# Fitting a minibinder to a Burkholderiales universal stress protein

The surface covered by the binder on this Burkholderiales universal stress protein ran from an extended loop, across neighbouring helices bearing aromatic and charged side chains, to a second cluster of loops and helices. Nothing described here was made or tested in a laboratory: the structures and the effects on binding are all predictions.

Target sequence: MLNVLVPVDGSDASTRALKTAVDILTGKPEATLHVLAVPTPIVSGNVKRFFSEDVLQAYYQDEGSNALLPARSVLAGSPLKIKESIIAGNAAQTIKEYVEKNQIDHIVMGTRGLSALPGLVLGSVTTKVLSLVNVPVTLIK

Starting 71-residue minibinder: MKLTRSERIKLFASERLKEIREEIRELAERYDEDVPLAVEDEELDDGDLLIISYLDENGNELEKRVYVVPN

At the outset, the binder's first helix lay against target Arg49, Phe50, Phe51, Tyr59 and Glu63. The loop after that helix reached target Asn90 and Ser124, and the first strand ran beside target Ile42 and Val43. Each variant was built on the current lead, the best design up to that point, and compared with it.

## The first helix and strand

Applied to the starting binder, I9L, A13L and R30Y together were predicted to be detrimental to binding, and the lead stayed unchanged. In the helix, Ile9 had rested on target Phe50 and Ala13 on Phe51, while Arg30 had no stable partner. The variant could not be placed on the target with confidence. Leucine at 13 may have crowded a space suited to alanine, but the substitutions were not tested separately.

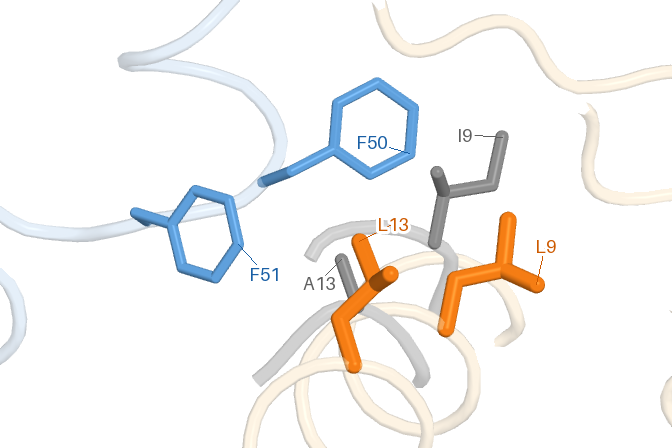
A13L and I9L beside target Phe50 and Phe51, with old side chains in gray, new ones in orange and target residues in blue. Each close-up shows one of several predicted models, with close polar atoms joined by dashes; only those that persist from model to model count as bonds in the text.

Our model suggested that combining A28K, L37I and A38L enhanced recognition of the target, and this variant became the current lead. Binder Ala28 had made no lasting contact, whereas the longer Lys28 hydrogen-bonded to target Thr40 and lay against Leu114. In the strand, Ile37 preserved the packing on target Ile42 and the backbone bond to Val43, and Leu38, like the alanine before it, only grazed the target. Binder Glu29 and Val39 gained backbone hydrogen bonds to target Ser115 and Ser44, respectively, although binder Asp34 lost its bond to Asn90. Lysine's reach is a plausible explanation, but the credit belongs to the set.

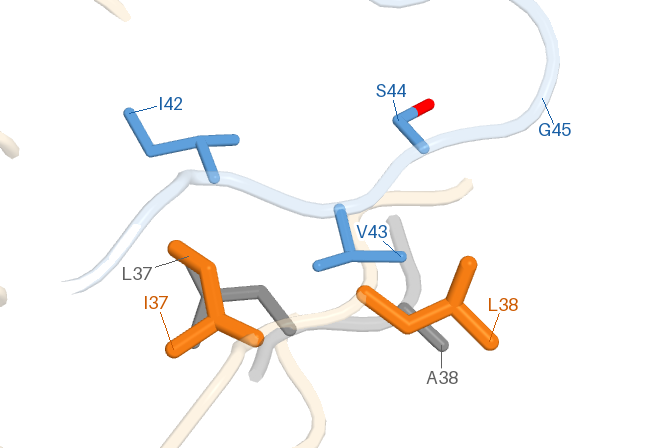
L37I and A38L alongside target Ile42, Val43, Ser44 and Gly45.

## Charged residues at either end of the interface

For binding to the target, D32T was predicted to be detrimental, and it was set aside. Asp32, in the binder's loop, had nestled against target Ser115, Leu120 and Gly123 and formed hydrogen bonds with Ser124. Thr32 merely brushed Gly123, Ser124 and Val125. A carboxylate is a good acceptor for backbone NH groups, and the shorter, branched threonine probably could not fill that role.

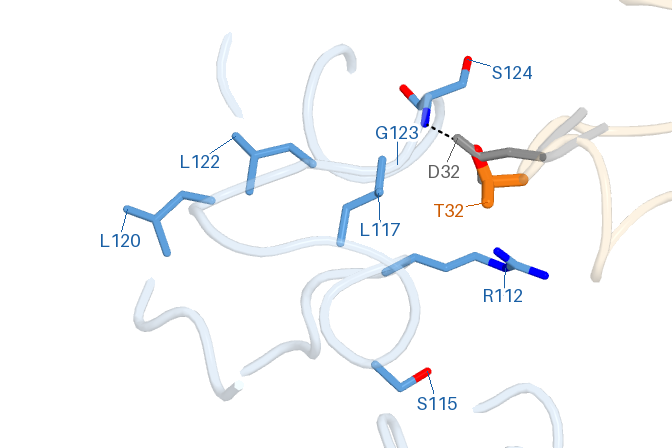
D32T among target residues including Ser115, Leu120, Gly123 and Ser124.

In this binder, D41R was expected to be detrimental to binding and was not kept. Asp41, on the first strand, had formed a salt bridge with target Arg49 and leaned on Phe50. Arg41 still met Phe50 but brought a positive charge close to Arg49, so repulsion was the likely cause.

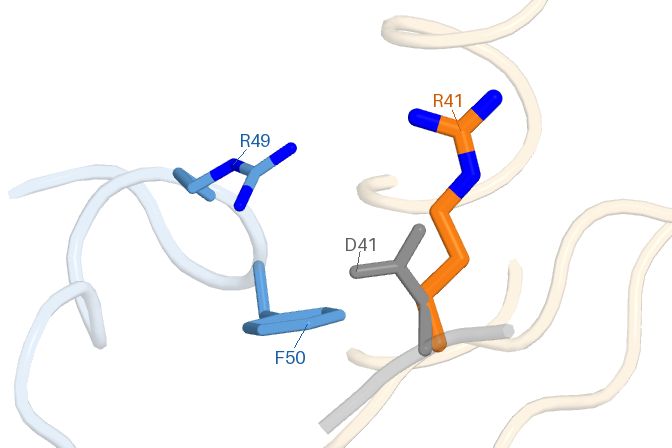
D41R next to target Arg49 and Phe50.

The model indicated that E29K, D32K, L38F and E57H together hindered recognition, leaving the lead in place. Binder Glu29 had engaged target Leu114, Ser115 and Ala116, and binder Glu57 had paired with target Lys128; neither replacement held a steady contact. Lys32 touched target Leu117 instead of bonding to Ser124, while Phe38 gained packing on target Ser44. Losing the acidic residues probably outweighed that gain, although only position 32 had been probed alone.

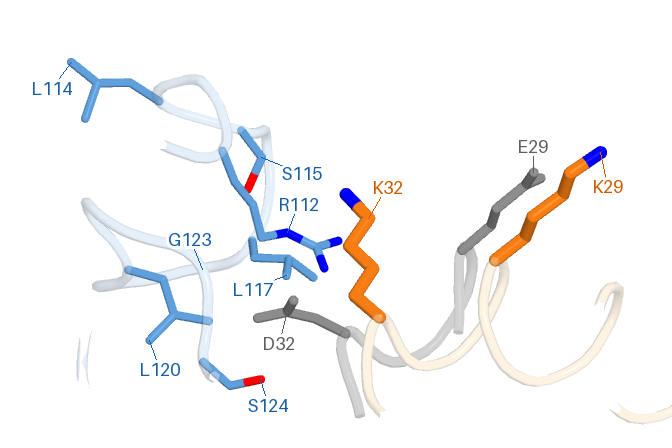
D32K and E29K near target residues including Leu114, Ser115, Leu117 and Ser124.

For target binding, R25W was computed to be neutral, and it was not adopted. Arg25 in the binder's helix had only skimmed target Leu114, and Trp25 only skimmed Glu63. Binder Lys28 and Glu29 each lost a contact, without a clear cost. The large ring apparently found no surface to settle on.

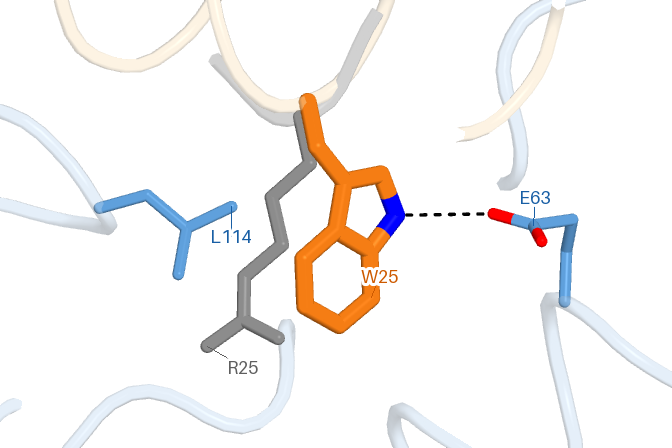
R25W with target Glu63 and Leu114.

Applied to the same lead, D41A was predicted to be neutral for binding, so Asp41 remained. Ala41 kept the contact with target Phe50 and gave up the salt bridge to Arg49, which binder Glu43 took over. Read alongside D41R, this suggested that position 41 could do without a negative charge but did not welcome a positive one.

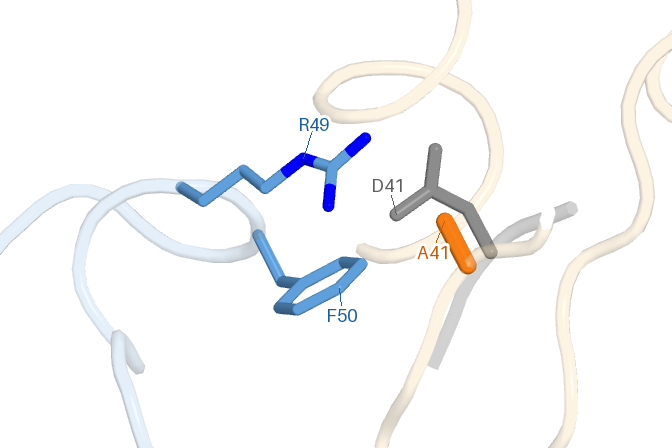
D41A beside target Arg49 and Phe50.

## The central and later turns of the helix

Our model suggested that the combination of R21I, R30I and V39H severely hindered recognition, and it was discarded. Binder Arg21 had formed a salt bridge with target Glu63, Arg30 had hardly reached Leu117, and Val39 had sat against Phe50 and Phe51. No reliable bound arrangement emerged. Isoleucine cannot form that salt bridge, and histidine is larger and more polar than valine, so either change could have contributed.

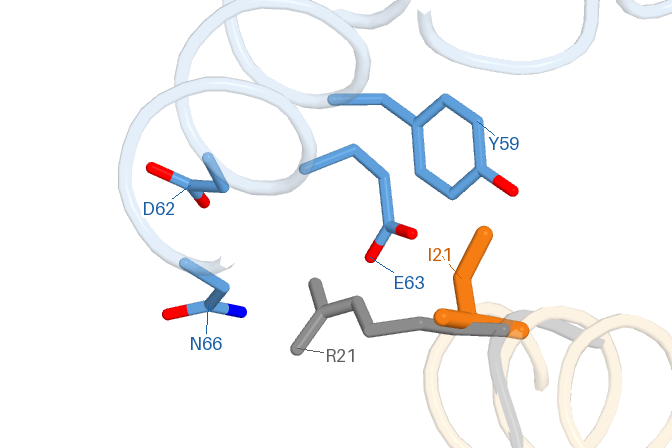
R21I near target Tyr59, Asp62, Glu63 and Asn66, with the variant superimposed on the earlier design's pose.

For binding to the target, I24T was predicted to be beneficial, and it gave the new lead. Both the old and new side chains at this helix position packed against target Thr40. The gains appeared elsewhere: binder Arg21 met target Tyr59, Ile37 met Thr40, and Leu38 settled onto Val43. Threonine is branched like isoleucine but smaller and more polar, which may have let the helix and strand sit closer to the target.

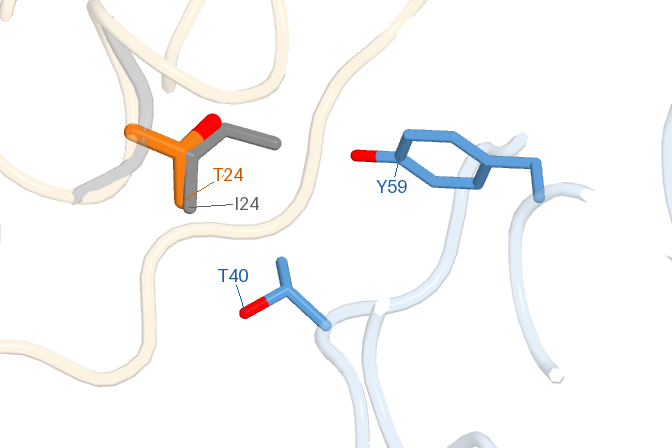
I24T with target Thr40 and Tyr59.

Applied together, R21K, T24Y, D32T and I37W were predicted to be highly detrimental to binding and were dropped. In the lead, binder Arg21 had engaged target Tyr59 and Glu63, Asp32 had bonded to Ser124, and Thr24 and Ile37 had both rested on Thr40. The variant had no dependable pose. D32T was already unfavorable alone, and aromatic rings at 24 and 37 may also have overfilled the space around target Thr40.

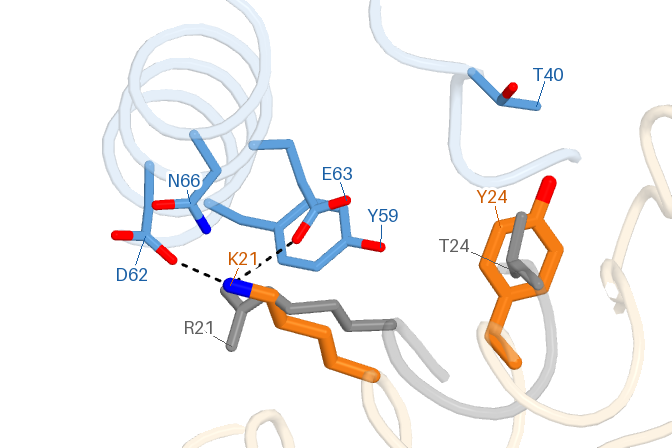
R21K and T24Y facing target Thr40, Tyr59, Asp62, Glu63 and Asn66.

The model suggested that R30K did not appreciably affect recognition, and the lead kept Arg30. Either side chain made only glancing contact with target Leu117, though binder Arg21 lost its packing on Tyr59 in the variant. A swap that preserves charge at the margin of an interface often has little to change.

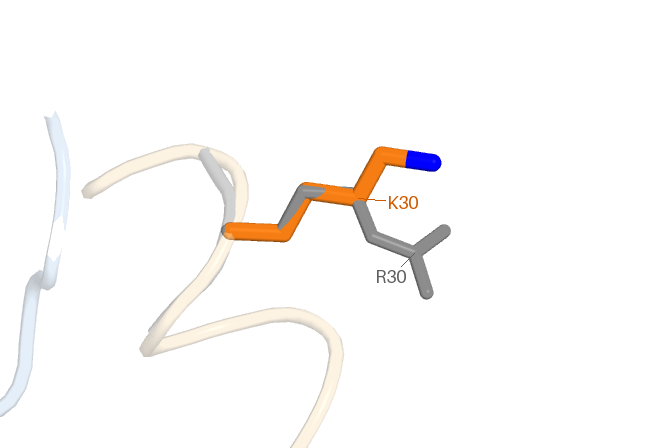
R30K, with no target residue near enough to be drawn.

For target binding, the set A13L, S14R, E29Y and I37F was computed to be strongly detrimental, and it went no further. Binder Ala13 had fitted against target Phe50 and Phe51, with Ser14 at the fringe of the same patch. Glu29 had lain along target Leu114 to Ala116, and Ile37 on Thr40 and Ile42. With no trustworthy pose, the new contacts could not be read. Every substitution added bulk, which suggests crowding without identifying a culprit.

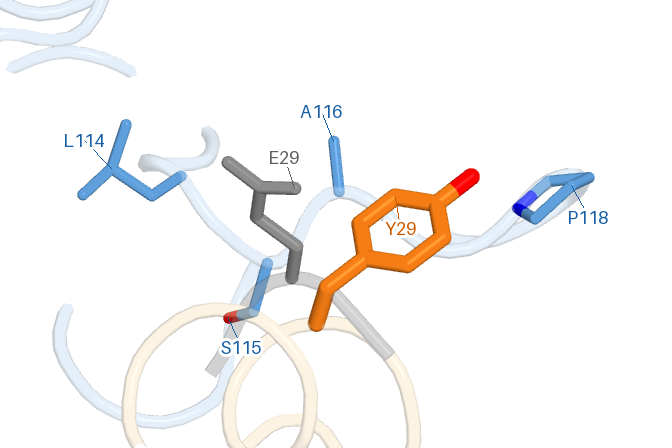
E29Y near target Leu114, Ser115, Ala116 and Pro118.

## The start of the first strand

In this lead, V35G was predicted to be detrimental to binding and was not retained. Binder Val35 had only brushed target Thr40, and Gly35 only brushed Ser124, yet the whole binder shifted. Its Lys10 lost contact with target Lys48 and Phe50, and Ala13 left Phe51, while Thr24 and Val39 moved onto Pro41. Valine favors strand geometry and glycine is flexible, so in this sequence the valine may have helped hold the binder in position.

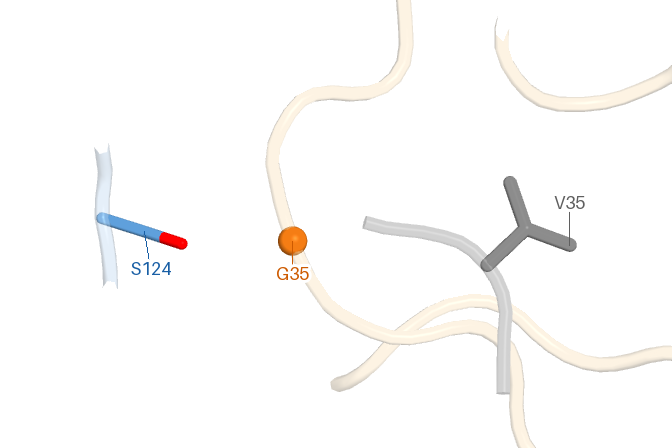
V35G near target Ser124, with the old binder superimposed on the new pose.

Our model suggested that K10Q, S14T and V35G together hindered recognition, so the lead again stood. Binder Lys10 had bonded to the backbone of target Lys48 and touched Arg49 and Phe50, and Ser14 had made light contact nearby. Neither Gln10 nor Thr14 found a steady partner, and Gly35 again just grazed target Ser124. The binder shifted much as with V35G alone, so the helix substitutions could not be blamed separately.

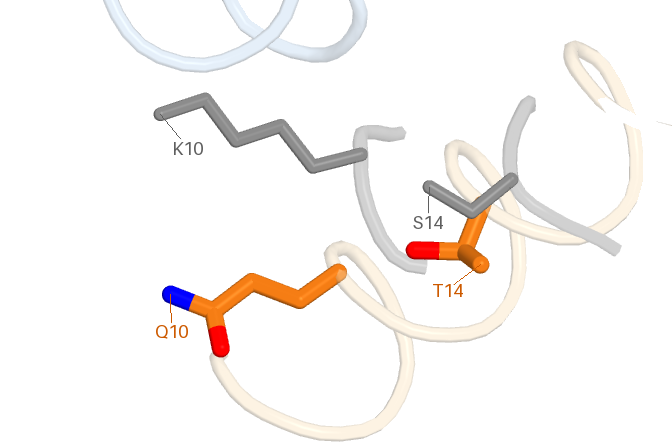
K10Q and S14T, with the old binder superimposed on the new pose and no target residue near enough to be drawn.

For binding to the target, P36S was predicted to be beneficial, and it was carried forward. Binder Pro36 had made scant contact with target Thr40 and Pro41, whereas Ser36 packed against Pro41. Nearby, binder Asp34 gained packing on target Asn90, Ala91 and Val125. Proline restricts the backbone, and releasing that restriction may have allowed the preceding loop to seat more closely.

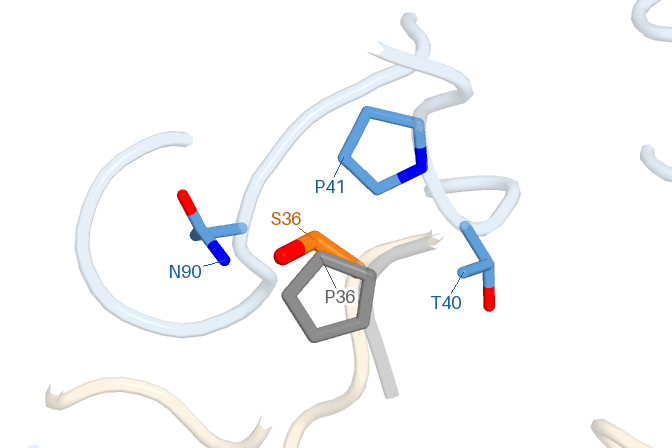
P36S with target Thr40, Pro41 and Asn90.

## Around target Arg49 and Phe50

Applied to this binder, S6E, E33V, V35G and D41L were jointly predicted to be beneficial for binding, and all entered the lead. Binder Ser6 had lacked a partner, but Glu6 formed a salt bridge with target Arg49. Leu41 gave up the aspartate's bridge to Arg49 while keeping contact with Phe50, and binder Glu43 paired with Arg49 instead. Val33 and Gly35 remained as marginal as the residues they replaced or more so, while binder Asp34 gained hydrogen bonds to target Asn90 and Ala92.

This arrangement plausibly suited the site, with acids at the arginine and a hydrophobic side chain at the aromatic ring, though no substitution could be credited alone. Gly35, unfavorable earlier, was either tolerated beside Ser36 and the other changes or outweighed by them.

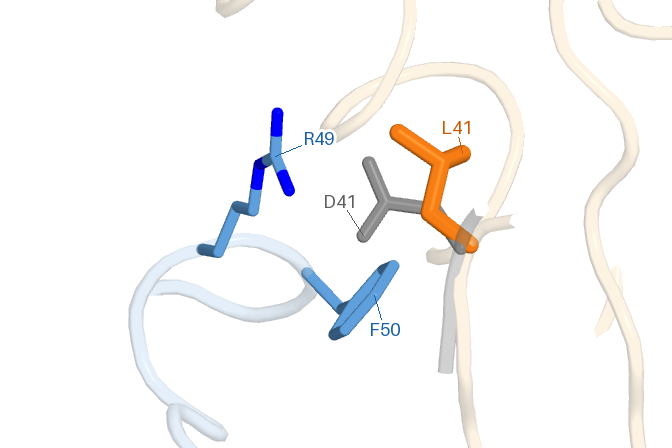
D41L beside target Arg49 and Phe50.

The model suggested that K10Q by itself left recognition essentially unchanged, and Lys10 stayed. Gln10 kept the hydrogen bond to the backbone of target Lys48 and the packing on Phe50, and it also touched Phi51's ring. Both side chains can donate a hydrogen bond, so the charge appeared dispensable in this lead.

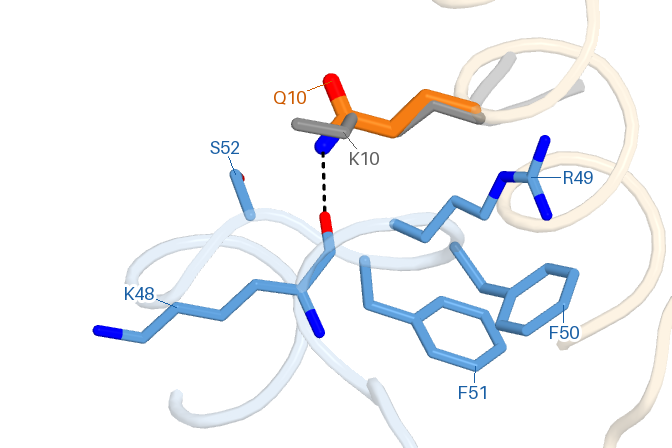
K10Q among target Lys48, Arg49, Phe50, Phe51 and Ser52.

For target binding, V39G was predicted to be detrimental, and the lead kept its valine. Gly39 preserved the binder strand's backbone hydrogen bonds to target Val43 and Ser44 but lost the packing on Phe50 and Phe51. Backbone pairing alone seemed insufficient without a side chain to cover those rings.

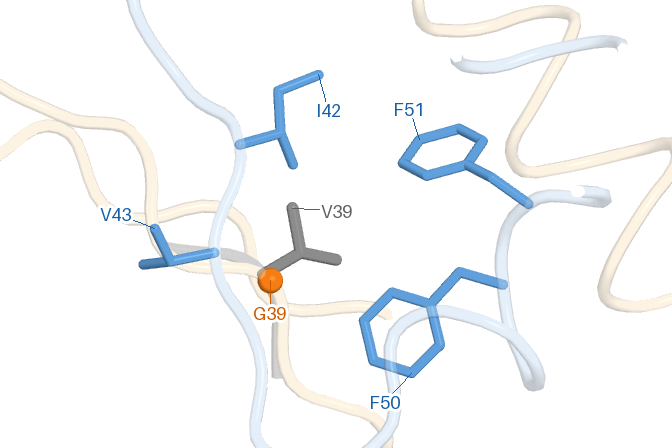
V39G with target Ile42, Val43, Phe50 and Phe51.

## The interface as a whole

The best design carried S6E, I24T, A28K, E33V, V35G, P36S, L37I, A38L and D41L. It was predicted to bind far better than the starting binder, with a confidently modelled interface.

Final sequence: MKLTREERIKLFASERLKEIREETRELKERYDVDGSILVELEELDDGDLLIISYLDENGNELEKRVYVVPN

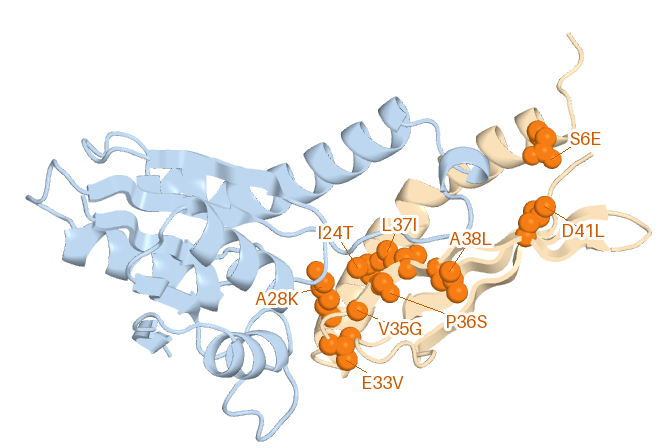
The final complex, with the target in pale blue, the binder in pale orange and side chains that differ from the start as orange spheres.

The predictions favored a hydrophobic cover for target Phe50 and Phe51, supplied by binder Ile9, Ala13, Leu17, Val39, Leu41 and Leu50, with Val39 the best supported. They also favored a strand paired with the backbone of target Pro41 to Ser44, with serine rather than proline at binder position 36 and the small, polar Thr24 over target Thr40.

Among polar contacts, they favored binder Asp32 at target Ser124. The best design also placed Asp34 at target Asn90 to Ala92, Lys28 at Thr40 and a hydrogen-bond donor at position 10 beside Lys48. Its charges were largely complementary: binder Glu6 and Glu43 faced target Arg49, Arg21 faced Asp62 and Glu63, and Glu57 faced Lys128.

The predictions argued against a positive charge at binder position 41, replacing Asp32, removing the side chain at 39, or introducing glycine at 35 without supporting changes. Bulky residues at 13, 24 and 37 also deserved caution, although that evidence came only from combined substitutions.